Client: The target is a bacterial integron gene cassette protein: MTDTPLNPDAVHDRESFIRFVEALIRDREQAENLERDHPEMYRWGGANEWQNGSISSFLDCALAGAEAQDDWGVAQGPSWRDLAVFLFLGKIYE

The starting nanobody, numbered sequentially, is: EVQLVESGGGLVQPGGSLRLSCAASGSPFIPLASAWYRQAPGKGRELVAGIKGNRGTNYADSVKGRFTISRDNAKNTLYLQMNSLRPEDTAVYYCAFRIFNLDTATVELYWGQGTLVTVSS

In silico complex, binder last:
């Protein structure tokens, strides 16, 4: 059963950010369960399009994705959307 | 909207070389993975080479040592240097870009139109 689609573009306040992070947690847990239960199927890649399965690779790629954006860090403080995009790039940046 | 345009294909004798280019243009995006695929007449499309921003390159066994993939992120252009070409390399070559669309916060996949490489003995 697929969870609610992850949508960082819909994040604009505290409540939507909390919901986004909760969805990301469930998505990671589901991916881990699939990978554990079907190791040959996911030998070369993570379930649910996860590109980064360790904490260090997730953080490294979130940062790399942020730094690939020309205007990252230029504006006054990050928006709630910016925080969600940062985390999402940790999942999908490769 | 992002558009991919391949160039550099053509007719070459065995042992020759070609360099393919794939230029990406359009809406603002972050390039994720990029790759070259090929499709020979009567066969399925196969991965030739891939490149990732922070994870290096990978190659099909049949082209290792002969082909080199590279990407110029300042120009958003993907390259494939093909050396020591063989008749079995004859195919239509397609570039593909996975990108993160900065406006919609979505991952999108784009394909080029294809460029024909013919290696004739």
């Amino acid at each position: 059963m697929t969870d609610t689609p992850l949508n960082p573009d819909a994040v604009h306040d505290r409540e939507s950010f909390i919901r986004f992070v909760e969805a990301l947690i469930r998505d990671r847990e589901q991916a881990e369960n699939l990978e554990r239960d079907h190791p040959e199927m996911y030998r070369w890649g993570g379930a649910n399009e996860w590109q980064n399965g360790s904490i260090s690779s997730f953080l490294d790629c979130a940062l790399a994705g942020a730094e690939a954006q020309d205007d990252w860090g230029v504006a006054q403080g990050p928006s709630w959307r910016d925080l969600a995009v940062f985390l999402f790039l940790g999942k999908i940046y490769e | 909207e992002v558009q991919l345009v391949e160039s550099g294909g053509g007719l070459v004798q065995p042992g020759g070389s070609l360099r393919l280019s794939c230029a990406a243009s359009g809406s603002p995006f972050i390039p994720l993975a990029s790759a070259w695929y090929r499709q020979a007449p009567g066969k399925g499309r196969e991965l030739v080479a891939g490149i990732k921003g922070n994870r290096g390159t990978n190659y099909a066994d049949s082209v290792k040592g002969r082909f080199t993939i590279s990407r110029d992120n300042a120009k958003n252009t993907l390259y494939l240097q093909m050396n020591s070409l063989r008749p079995e390399d004859t195919a239509v070559y397609y570039c593909a870009f996975r990108i993160f669309n900065l406006d919609t916060a979505t991952v999108e996949l784009y394909w080029g139109q294809g460029t024909l490489v013919t290696v004739s003995s």

Consultant: Every structure and outcome here is computed, and nothing has been measured.

Client: What does L32->R + K52->R + T104->Y do? L32 in CDR1 rests on target I92 and Y93, K52 in CDR2 forms a salt bridge with target E94, and T104 in CDR3 grazes target D9 and R81.

Consultant: It brings a large predicted loss, with no reliable pose. Putting charge against a hydrophobic patch may be costly, but the three swaps can't be separated.

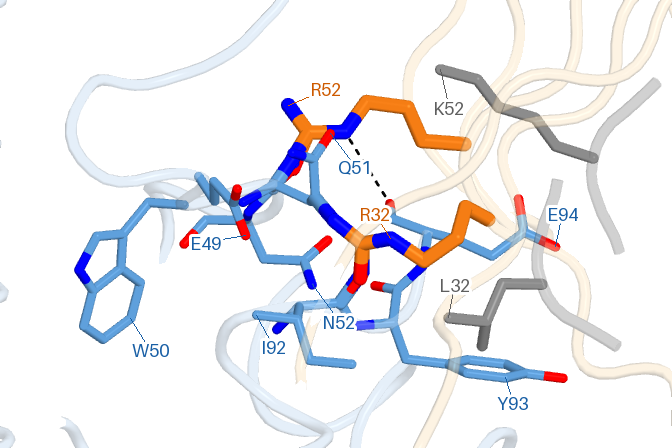
L32->R and K52->R are shown near target I92, Y93 and E94, with old side chains gray, new ones orange and target residues blue. In every panel, a dashed line is a polar contact in that particular model; the text counts only contacts that most of the models share.

Client: And G53->E + D103->R + A105->Y? G53 brushes target E94, D103 skims target D9 and R81, and A105 sits against target P8 and D9.

Consultant: The prediction is a loss, and the mutant's placement is uncertain. Glutamate may repel target E94, or tyrosine may need more room than alanine leaves.

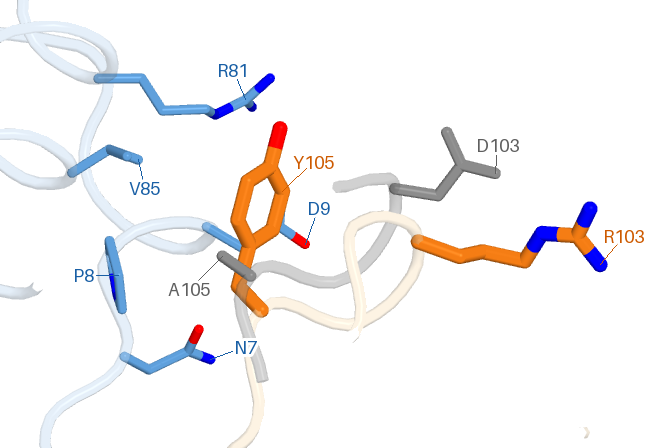
A105->Y and D103->R appear with target P8, D9 and R81.

Client: What about L32->F + D103->Y, replacing the leucine on target I92 and Y93 and the aspartate near target R81?

Consultant: Predicted binding drops sharply, leaving no trustworthy pose. Phenylalanine keeps position 32 hydrophobic, so size could be the trouble, though the tyrosine may also contribute.

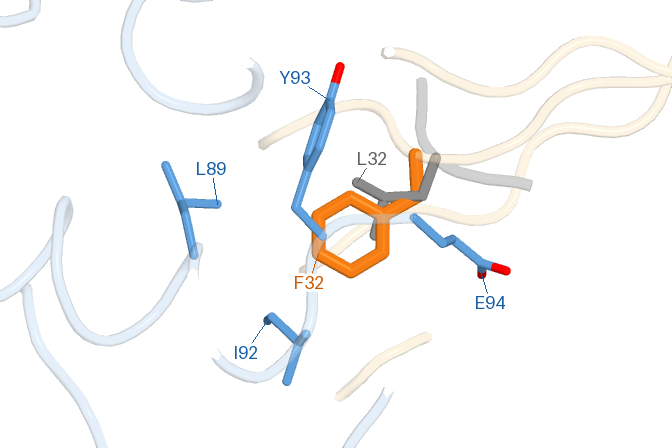
L32->F is drawn beside target I92 and Y93.

Client: Take R98->K + F100->V in CDR3. R98 just reaches target E49 and E94, while F100 lies across target V85, F88, L89 and I92.

Consultant: That is a large predicted loss, without a dependable pose. Valine probably covers too little of this hydrophobic helix face, although the lysine's effect is unknown.

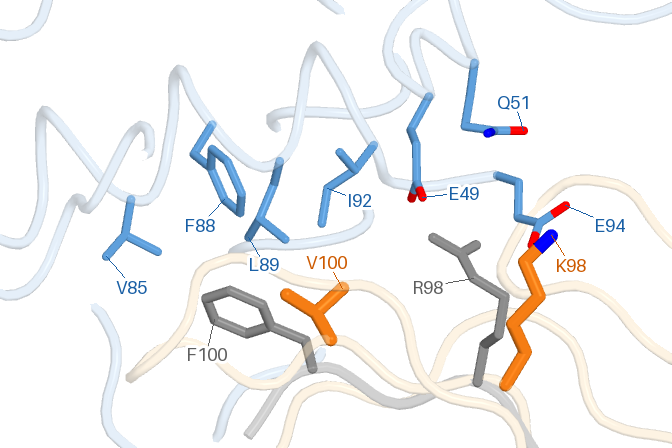
F100->V and R98->K are shown with target V85, F88, L89 and E94.

Client: How does L32->R + G53->Y fare? The leucine contacts target I92 and Y93, and the glycine hardly meets target E94.

Consultant: A heavy loss is predicted, and no convincing pose emerges. Both mutants with R32 fare badly, which casts suspicion on that arginine without isolating it.

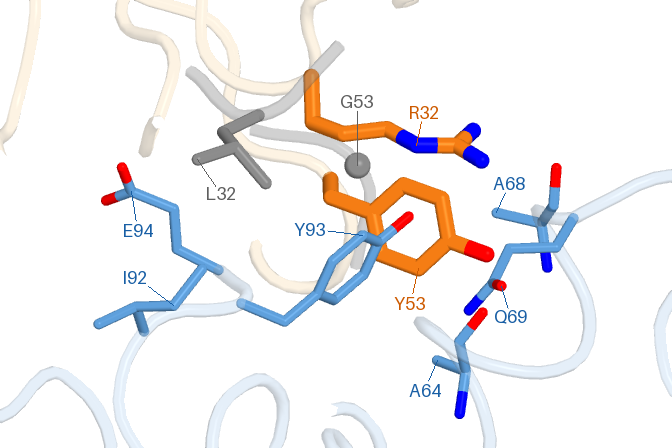
L32->R and G53->Y appear near target A64, I92 and Y93.

Client: Consider L32->V + A33->G + G53->F. L32 leans on target I92 and Y93, while A33 and G53 only graze target E94.

Consultant: This gives a predicted gain and becomes the baseline. V32 keeps the leucine's partners, F53 settles against target A64 and Y93, and both make backbone hydrogen bonds with target E94. R98 now bonds to the backbone of target I92, though K52 loses its salt bridge. Smaller residues at 32 and 33 may let the loops sit closer while the ring adds hydrophobic contact, but the credit belongs to the set.

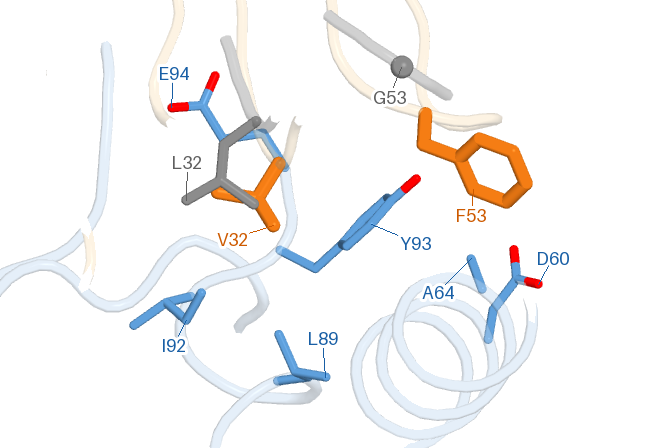
L32->V and G53->F are drawn with target A64, I92, Y93 and E94.

Client: What happens with K52->R + D103->N? K52 touches target E94 and hydrogen-bonds to the backbone of target Q51, and D103 has a backbone hydrogen bond with target R81.

Consultant: The mutant suffers a large predicted loss. R52 still reaches both partners, but N103 has no stable contact, and F100 moves off target V85 and L89 toward P8 and I92. That CDR3 shift may be the cost.

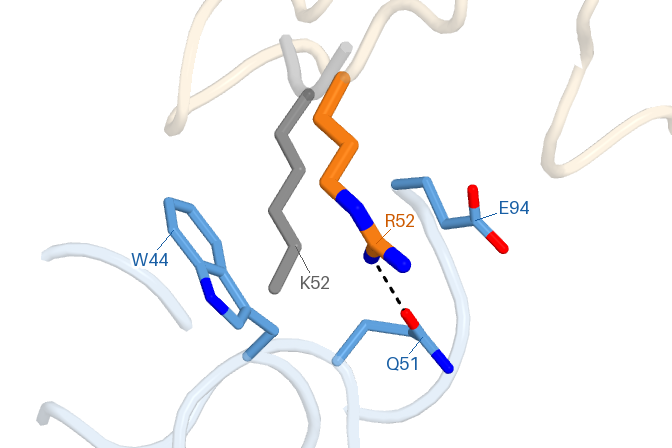
K52->R is shown with target W44, Q51 and E94.

Client: And D103->N + T106->I? D103 has that bond to target R81, while T106 has no lasting target contact.

Consultant: Again the predicted loss is large. Neither new residue holds the target, and F100 once more leaves target V85 and L89. The shared swap suggests that N103 unsettles CDR3 in this baseline, though it never appears alone.

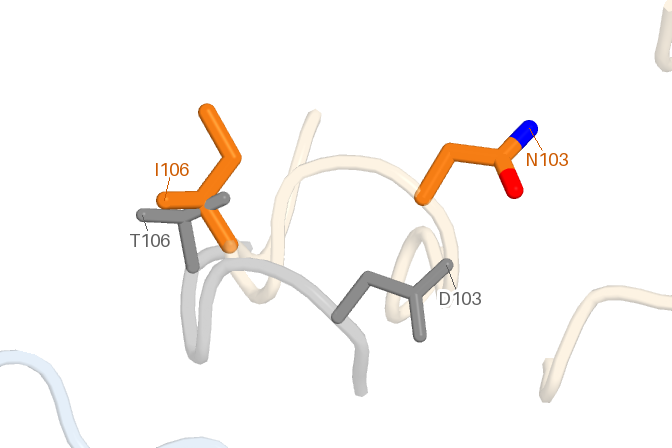
D103->N and T106->I are shown with no target residue close enough to draw.

Client: What of P28->G + N54->R? P28 in CDR1 makes no consistent target contact, and N54 in CDR2 brushes target D60.

Consultant: The pair earns a predicted gain and is the new baseline. R54 forms a salt bridge with target D60, lies against C61 and A64, and makes a backbone hydrogen bond with E94. A long, positive side chain plausibly suits this acidic spot. G28 stays off the target but might relax CDR1, where I30 now also touches target G65.

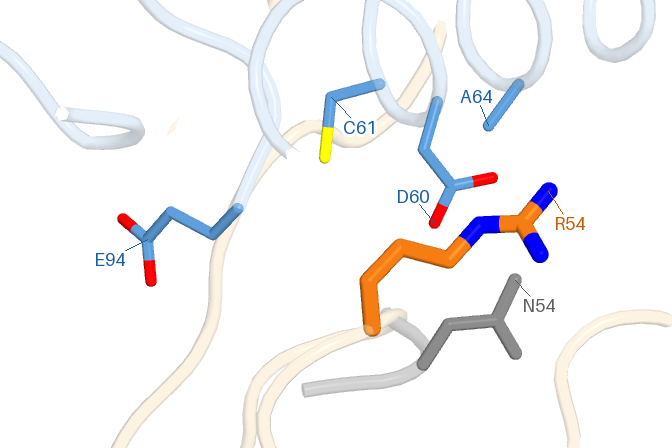
N54->R appears beside target D60, C61, A64 and E94.

Client: How about P31->V + D103->N? P31 skims target Y93, and D103 has its backbone bond with target R81.

Consultant: This comes out as a predicted gain, so both swaps enter the baseline. V31 and N103 touch the target only lightly. Elsewhere, K52 gains packing and a hydrogen bond with target W44, and F53 regains the contact with target A64 that it lacks in the previous baseline. Removing proline may let the loops resettle. Evidently N103 is not harmful in every setting, and the local contacts don't explain why.

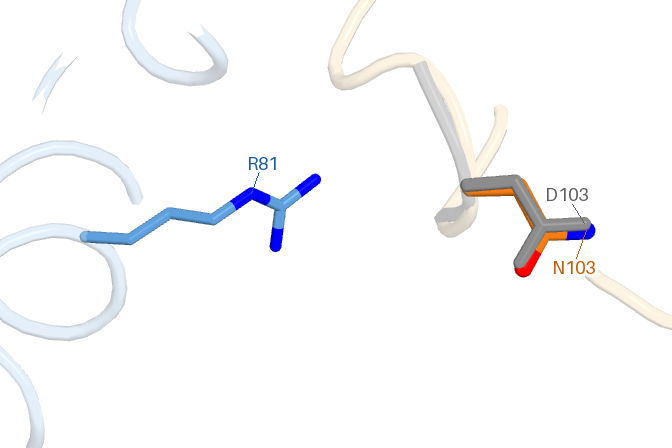
D103->N is drawn next to target R81.

Client: What does F100->Y + L102->P do? F100 covers target V85, F88 and L89, while L102 touches target Q69 and has a backbone bond with R81.

Consultant: It causes a large predicted loss. P102 keeps the leucine's contacts, but Y100 lets go of target V85, and I30 loses target G65 and L89. The added hydroxyl may suit this nonpolar surface poorly, or proline may constrain the loop.

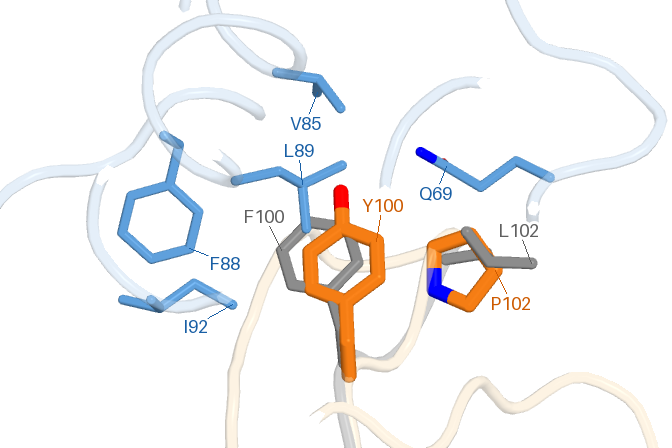
F100->Y and L102->P are shown with target Q69, V85, F88 and L89.

Client: And N58->D + A105->V? N58 rests on target W44, and A105 on target P8 and D9.

Consultant: A loss is predicted, yet both positions keep their partners, so the contacts don't explain it. Added charge near an acidic target and crowding by valine are both possibilities.

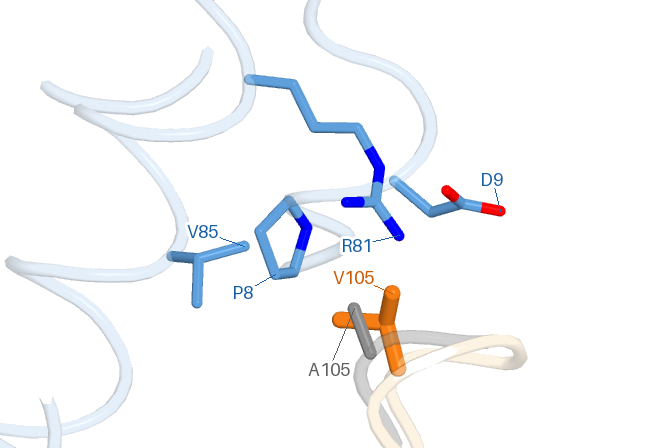
A105->V appears with target P8 and D9.

Client: Take F53->G + T57->I. F53 lies against target A64 and Y93 with a backbone bond to E94, and T57 grazes target W44.

Consultant: The result is a predicted loss. G53 keeps the backbone bond but gives up the ring's packing. I57 has no stable contact, and K52 and N58 both leave target W44. This fits a useful role for the phenylalanine, though the swap at 57 may also disturb CDR2.

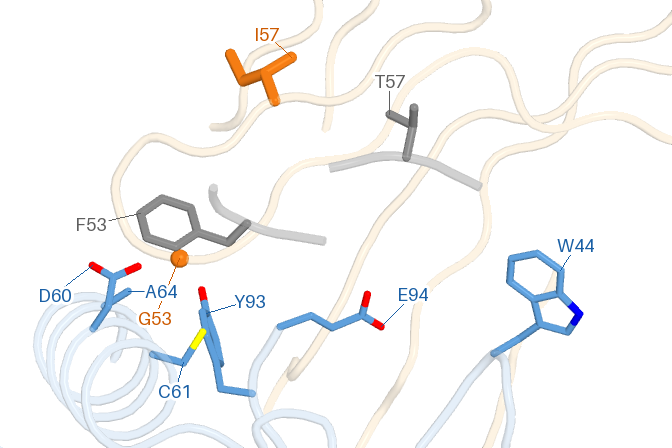
F53->G and T57->I are drawn with target W44, A64, Y93 and E94.

Client: What about I30->L + F100->Y? I30 contacts target G65, A68, Q69 and L89, and F100 spans target V85, F88 and L89.

Consultant: Predicted binding falls steeply. L30 retains only target A68 and Q69, Y100 again misses target V85, and L102 loses its bond with target R81. Isoleucine's branching may fit better here, and both Y100 mutants point toward keeping phenylalanine.

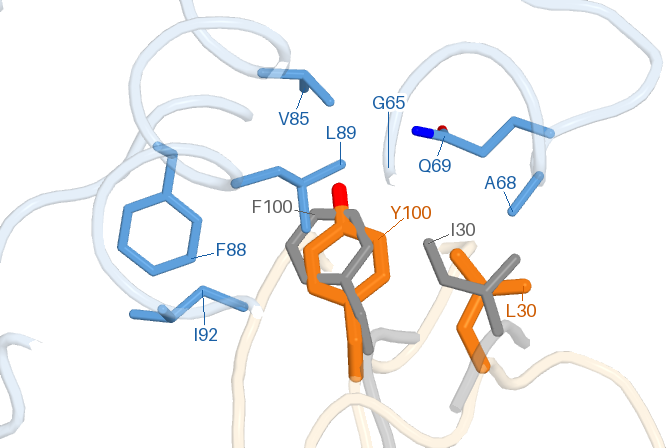
F100->Y and I30->L are shown with target G65, A68, V85 and L89.

Client: How does G33->R + R98->F + A105->H fare? G33 brushes target E94, and A105 sits on target P8 and D9. R98 touches target Q51, bonds to the backbone of I92 and forms a salt bridge with E94.

Consultant: It is a large predicted loss. R33 reaches target Q51 and E94, and H105 hydrogen-bonds to target D9, but F98 makes no lasting contact. The new contacts probably can't replace the polar network around R98, since phenylalanine offers neither its charge nor its hydrogen-bond donors.

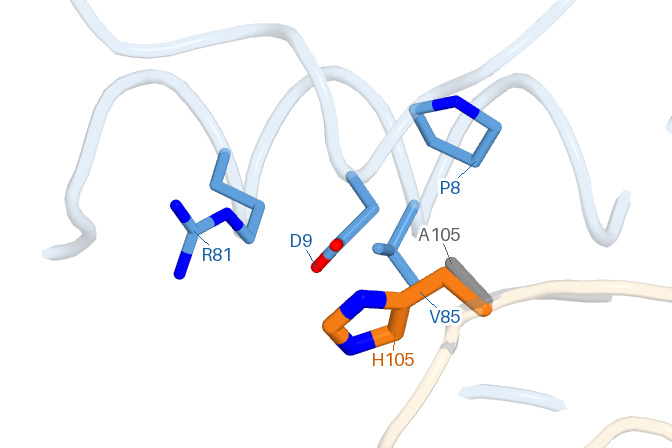
A105->H appears beside target P8, D9 and V85.

Client: And G33->N + I51->L? G33 is just within reach of target E94, and I51 skims target W44 and E94.

Consultant: The predictions show a large loss. N33 hydrogen-bonds to target E94, but V32 loses its backbone bond there, F53 leaves target A64, and L51 has no stable contact. A side chain at 33 may displace the backbone pairing, although the leucine could also shift CDR2.

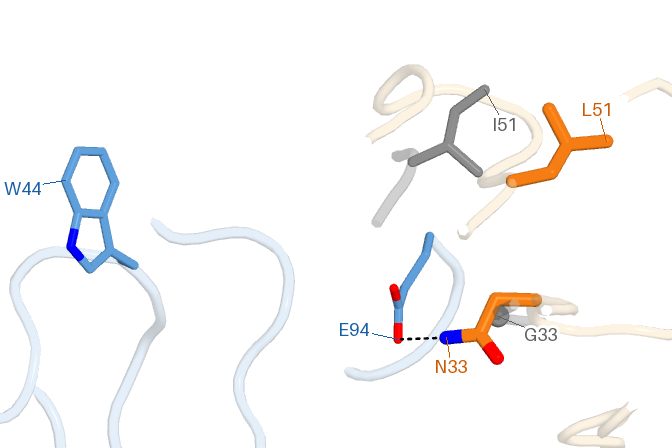
G33->N and I51->L are drawn with target W44 and E94.

Client: What happens with N58->G + T104->S? N58 leans on target W44, and T104 grazes target D9 and R81.

Consultant: Predicted binding is essentially unchanged, and the baseline stays. G58 gives up target W44, while S104 keeps the same light contacts. The asparagine's packing therefore looks dispensable.

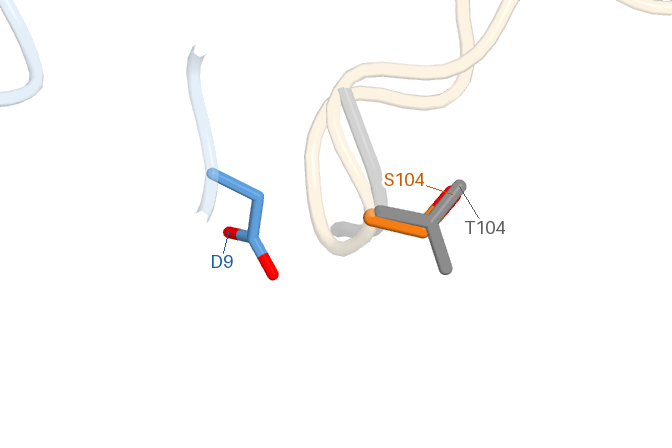
T104->S is shown near target D9.

Client: Which design is best overall?

Consultant: The baseline carrying P28->G + P31->V + L32->V + A33->G + G53->F + N54->R + D103->N. It shows a large predicted gain over the start, with moderate confidence in its interface. Its sequence is: EVQLVESGGGLVQPGGSLRLSCAASGSGFIVVGSAWYRQAPGKGRELVAGIKFRRGTNYADSVKGRFTISRDNAKNTLYLQMNSLRPEDTAVYYCAFRIFNLNTATVELYWGQGTLVTVSS

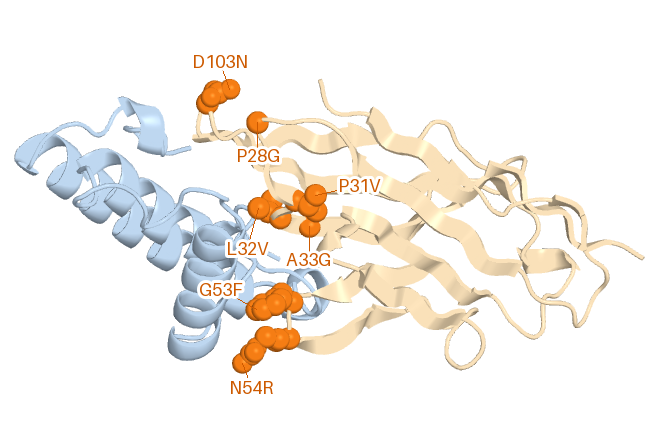
The whole final complex shows the target in pale blue, the binder in pale orange and the changed side chains as orange spheres.

Client: So what does this target want from a binder?

Consultant: The predictions favor well-fitted hydrophobic side chains on its helices. Binder F100 covers target V85, F88 and L89, binder I30 reaches target G65, A68, Q69 and L89, and binder V32 and F53 share target Y93. Binder L102 and V107 extend the contact to target Q69 and I92.

They also favor positive residues at the acidic spots: binder R98 for target E94, and binder R54 and R55 for target D60, with binder K52 against target W44 and E94. Target E94 also pairs with the backbone of binder V32 and F53, which glycine at 33 may accommodate.

Avoid bulk or charge at binder position 32, larger residues at 33 or 105, valine or tyrosine at 100, and losing the arginine at 98. Each accompanies predicted losses, but always alongside other swaps, so these are patterns rather than isolated effects.